# A nanobody against a RelE/ParE family toxin

Our target is a RelE/ParE family toxin from a type II toxin-antitoxin system of Actinospica. The site is an exposed strand with neighbouring loop and helix residues.

Target sequence: MPRHKDKETDEEQRRTYWIDWKPAAIDAATLLYREDKLGAQLVLTAVYELGDNPRPGNSANLGRGGLRRLLLGYYRVLYKVSEKNATVTVIMVAKAPHPQ

Starting nanobody: QVQLVESGGGLVQAGGSLRLSCTASGRTSSIGVIAWFRQAPGKERDRVSAIDWSSDSTWYHDSVKGRFTISRDNAKNTVYLQMNSLKPEDTAVYYCAANPPGRSRSLDFLDYWGQGTQVTVSS

Every structure and verdict here is computed, and no affinity has been measured. Numbering runs sequentially along each chain, with no antibody scheme. Mutations are always in the binder, and each variant is compared with the template, our best design so far.

## CDR loops along the strand

Let's look at S104R/L107A/F109Y, in CDR3. The predicted call is much weaker binding. In the template, S104 grazes target Y48, L107 lies against target W18 and D20, and F109 against target W21 and I26. The variant cannot be placed confidently; lost packing may matter, but the mutations are confounded.

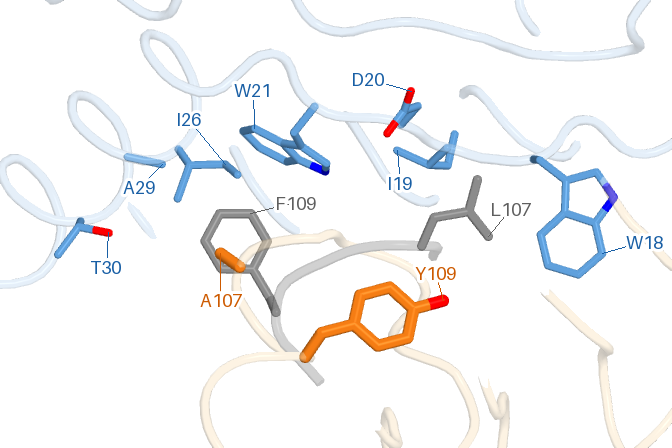
F109Y and L107A near target W18, D20, W21 and I26, with old side chains gray, new ones orange and target residues blue. In every panel, a dashed line is a polar contact in that particular model; the text counts only contacts that most of the models share.

For A50L/D52W/R105Y, the computed binding outlook is strongly negative. Binder A50 and D52, in CDR2, rest against target W18, while R105 runs along target T16 to I19. No reliable pose emerges, perhaps because larger side chains crowd the tryptophan.

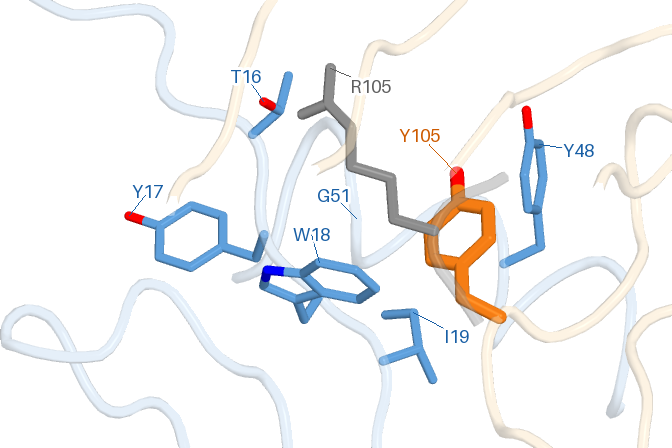
R105Y near target T16, Y17, W18 and I19.

A50W/G102W/R105I, placed in the template, shifts predicted binding sharply downward. Again we enlarge A50 and replace R105, whose side chain hydrogen-bonds to target T16; G102 has no steady contact. The pose is uncertain, so we cannot single out a cause.

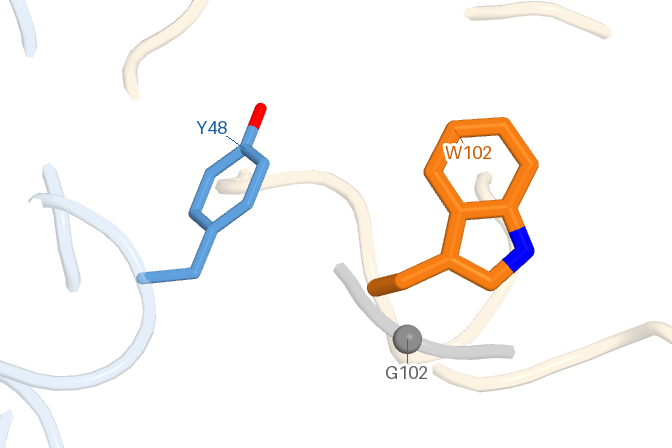
G102W near target Y48, with the variant laid onto the earlier pose.

We annotate L107V as affinity-reducing in the prediction. Besides packing, L107 pairs its backbone with target I19. Valine is shorter and branches nearer the backbone, so it may fit less well, though the model gives no dependable pose to check.

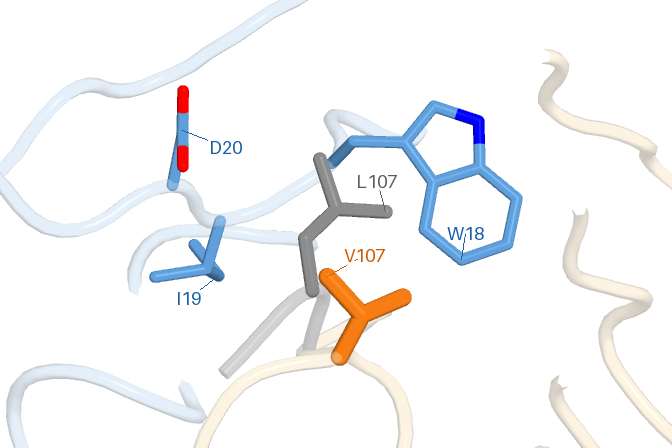
L107V near target W18, I19 and D20.

Take V33F/S57L/W59L, for which the predicted call is reduced binding. V33 in CDR1 and W59 in CDR2 both pack against target W18, which S57 just brushes. The placement becomes uncertain, possibly because redistributing bulk spoils the fit around that ring.

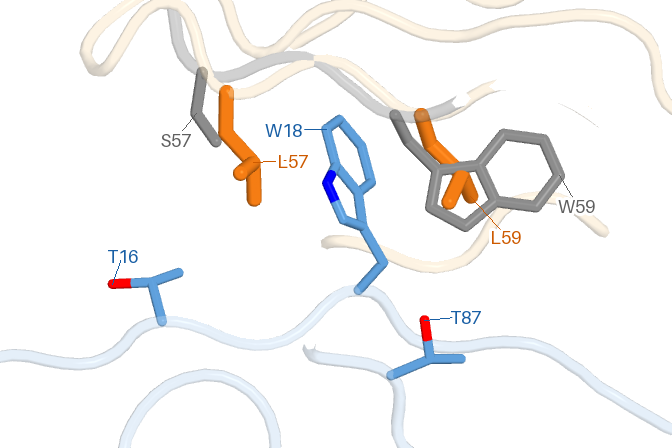
W59L and S57L near target T16, W18 and T87.

## CDR3 and its flanking contacts

The predicted outlook for D108L is about neutral. Binder D108 sits near the like charge of target D20. Leucine removes that repulsion and still packs against target W21 and I26, but the hydrogen bonds from position 108 and framework R47 to the W21 backbone disappear. Those effects may cancel.

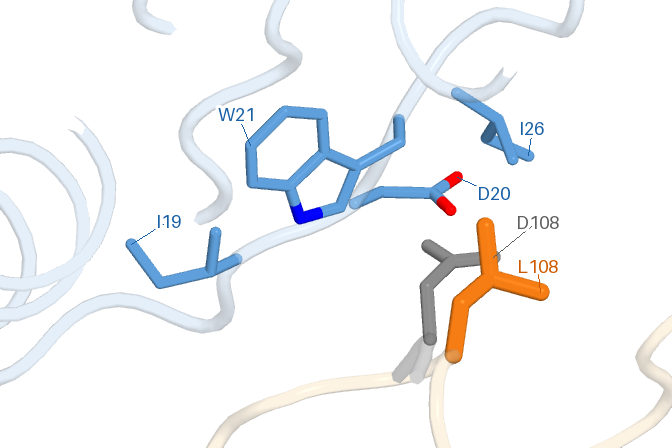
D108L near target D20, W21 and I26.

Putting S106Y/L107Y/F109I into the template moves predicted binding far downward. S106 lies against target Y48, so all three mutations reshape existing contacts. The new rings may not fit, but the pose is too uncertain to tell.

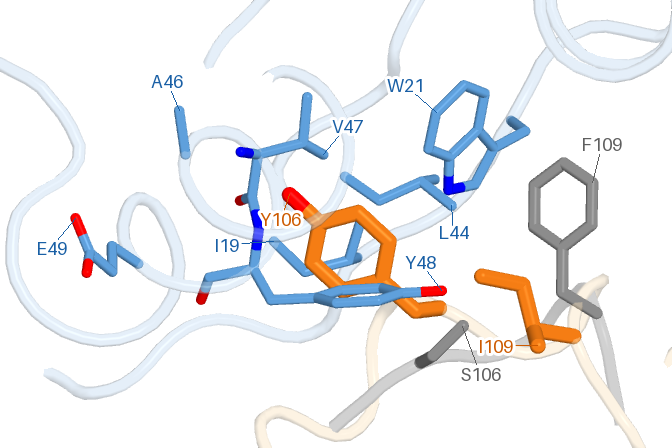
F109I and S106Y near target W21, L44 and Y48, with the variant laid onto the earlier pose.

W59D/G102F/L107F is annotated as strongly affinity-reducing in the model. It replaces an aromatic partner of target W18 with a charge, enlarges L107 and adds a ring at the noncontacting G102. Any of these could account for the unsettled pose.

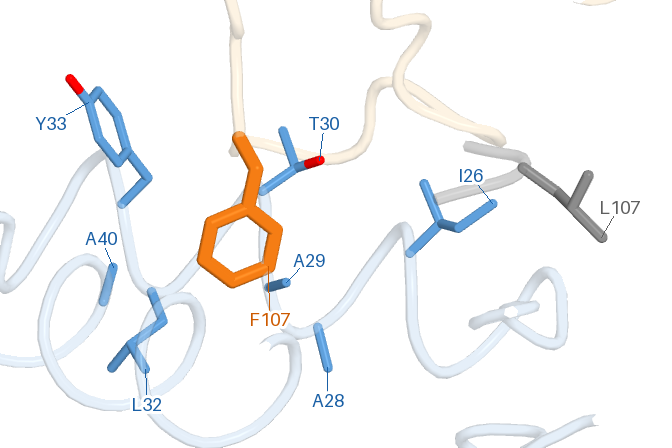
L107F near target I26, A29, T30 and Y33, with the variant laid onto the earlier pose.

Now V33T/D56G/D108T, where the prediction is enhanced binding. T33 still contacts target W18, and position 56 has no steady contact before or after. T108 keeps the packing on target W21 and I26 without the repulsion, although the bonds to the W21 backbone go, as with leucine. Binder R105 gains a hydrogen bond to the target Y17 backbone and a salt bridge to the target's D52. Charge relief may help, but D108L shows it need not suffice. This becomes our template.

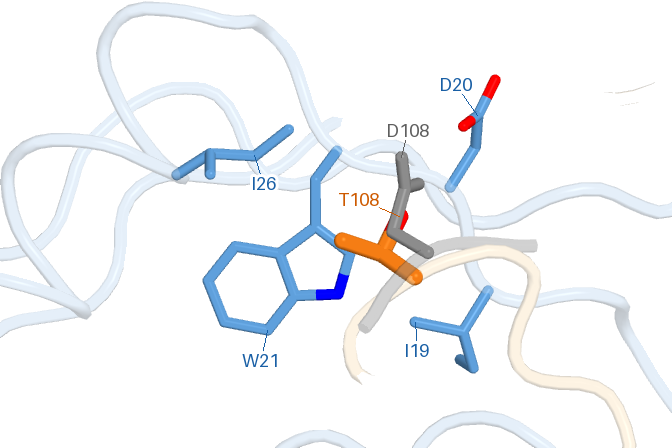
D108T near target D20, W21 and I26.

For the reversion T33V, the modelled binding outlook is about neutral. Both side chains pack on target W18. Binder R105 trades its new bonds for a hydrogen bond to target T16, suggesting that the previous gain depends on neither those bonds nor the threonine. We keep T33.

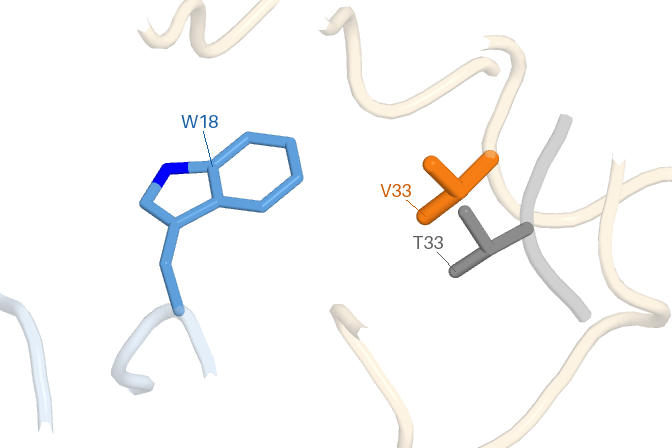
T33V beside target W18.

## The helix at target Y48

P100N/P101R/R103Y, placed in the template, shifts predicted binding favorably. Positions 100 and 101 make no steady contact either way, and Y103 takes over the arginine's packing against target Y48. Binder S106 now hydrogen-bonds to Y48, while T108 hydrogen-bonds to target D20 and R47 packs against it. Aromatic contact could help, as could freeing the loop of its prolines; we cannot separate them. All three carry forward.

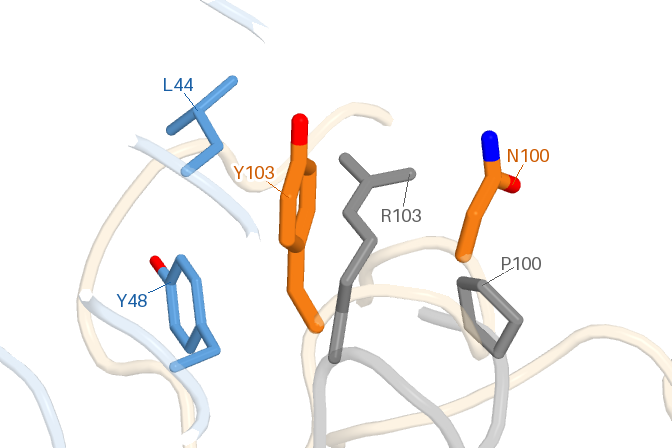
R103Y and P100N near target L44 and Y48.

Our annotation for S104T/L107F/F109V is a large predicted loss of affinity. S104 only skims target Y48, but the other mutations enlarge the leucine on the strand and remove the ring against target W21. We get no trustworthy pose, so poor fit remains an inference.

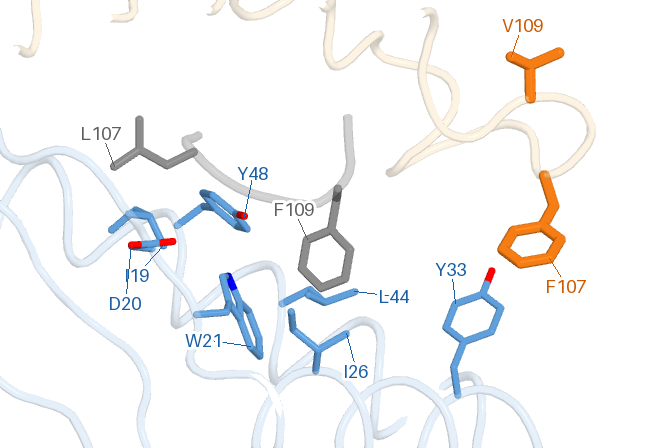
L107F and F109V near target D20, W21 and I26, with the variant laid onto the earlier pose.

## Around target W18

We look at T33V in the current template, and the predicted call is enhanced binding. Both residues pack on target W18, so the contacts don't explain it. Valine's nonpolar surface may suit the ring, but the earlier neutral result suggests any benefit depends on context. V33 joins the template.

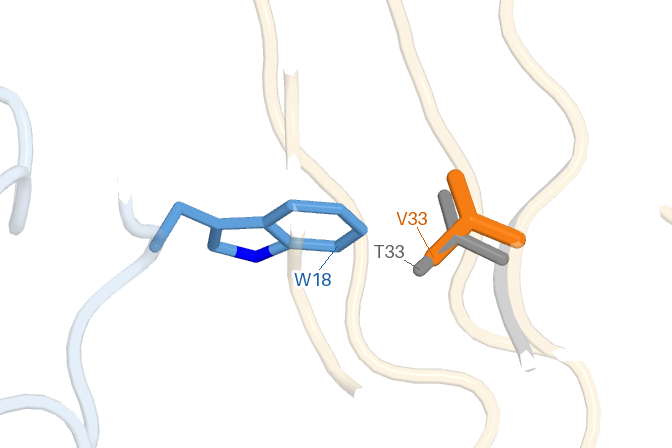
T33V beside target W18.

The computed outlook for binder D52S is strongly negative. Serine still packs against target W18, and no contact change accounts for the drop. The aspartate might support the binder's own loop structure, though that is conjecture.

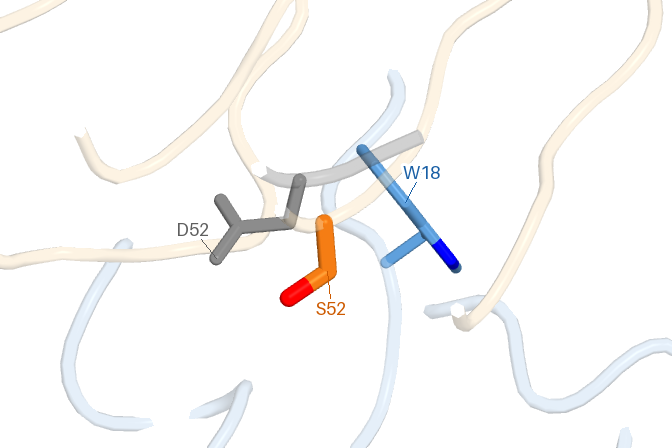
Binder D52S beside target W18.

V33I/T58Y/R105K in the template shifts expected binding steeply downward. I33 still meets target W18, but the hydrogen bonds to it from S57 and the backbone of position 58 vanish. K105 bonds to target T16 instead of the Y17 backbone and the target's D52. Binder Y103 leaves target Y48 and R47 loses its packing on target D20, while S104 and L107 gain packing. A similar switch at 105 was harmless earlier, so the wider rearrangement may matter more.

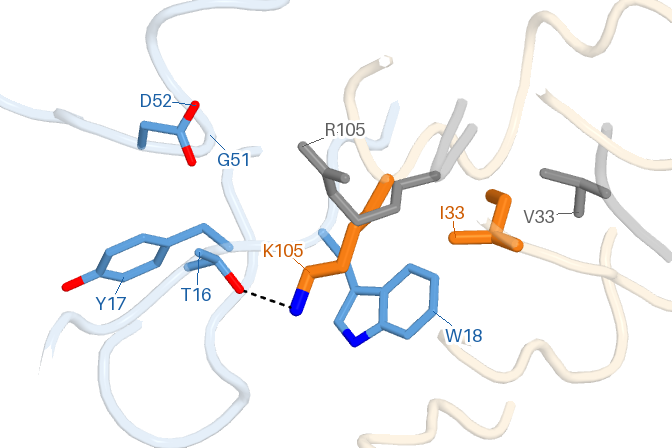
R105K and V33I near target T16, Y17, W18 and D52.

We annotate I51T/S57G/S104D as sharply affinity-reducing in the prediction. Position 51 only grazes target W18 either way, glycine removes the S57 hydrogen bond to it, and D104 loses the faint contact with target Y48. The missing bond is a plausible cause, but it is not isolated.

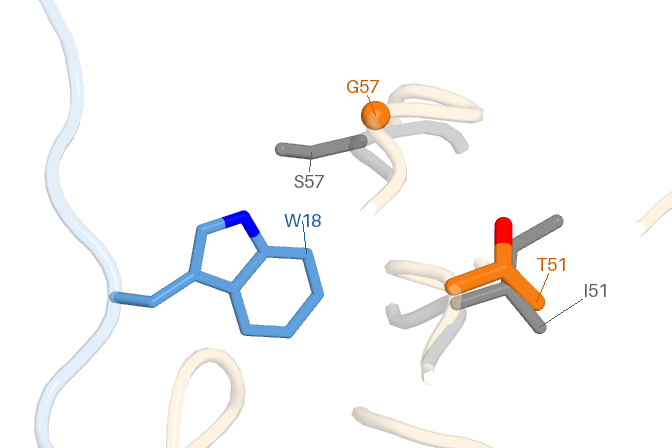
S57G and I51T near target W18.

Consider L107A on its own: the predicted call is greatly reduced binding, with no confident placement. A methyl group probably cannot cover target W18 and D20 as leucine does. Together with L107V, this suggests that the side chain's reach matters, beyond its backbone pairing.

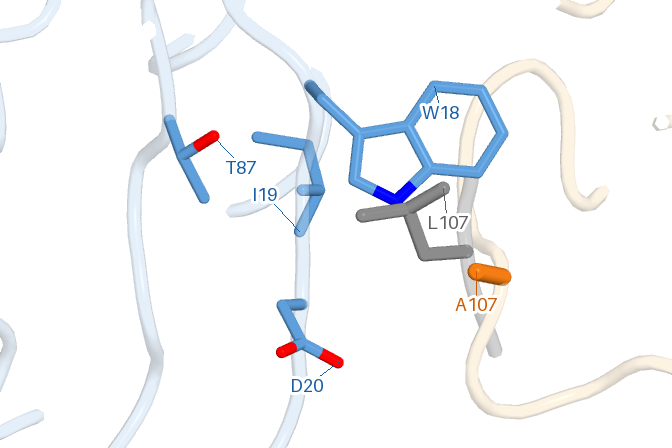
L107A near target W18, I19 and D20.

## The whole interface

Our best design carries D56G/P100N/P101R/R103Y/D108T, with valine restored at 33, and is predicted to bind far better than the start, in a confident pose.

Final nanobody: QVQLVESGGGLVQAGGSLRLSCTASGRTSSIGVIAWFRQAPGKERDRVSAIDWSSGSTWYHDSVKGRFTISRDNAKNTVYLQMNSLKPEDTAVYYCAANNRGYSRSLTFLDYWGQGTQVTVSS

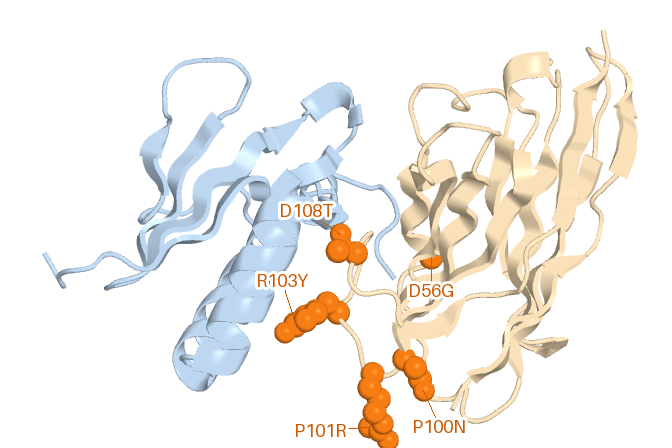
The final complex, with the target pale blue, the binder pale orange and side chains that differ from the start as orange spheres.

So what does this target want? The predictions favor a close fit around its W18, supplied by binder V33, A50, D52, W59, R105 and L107, with hydrogen bonds from S57 and the T58 backbone. Single mutations give the firmest support to leucine at 107 and aspartate at 52, and conditional support to valine at 33.

Along the strand, binder R105 and L107 pair their backbones with target I19. Target D20 is met by positive R47 and uncharged, polar T108, and target W21 by aromatic F109. Binder Y103 and S106 engage target Y48. At the rim, binder D62, K65 and W59 make polar contacts with target K84, N85 and T87, respectively.

The predictions argue against shortening L107 or replacing binder D52 with serine. They also disfavor added bulk at 33, 50 or 107 and replacement of W59, R105 or F109, although that evidence comes only from combined mutations.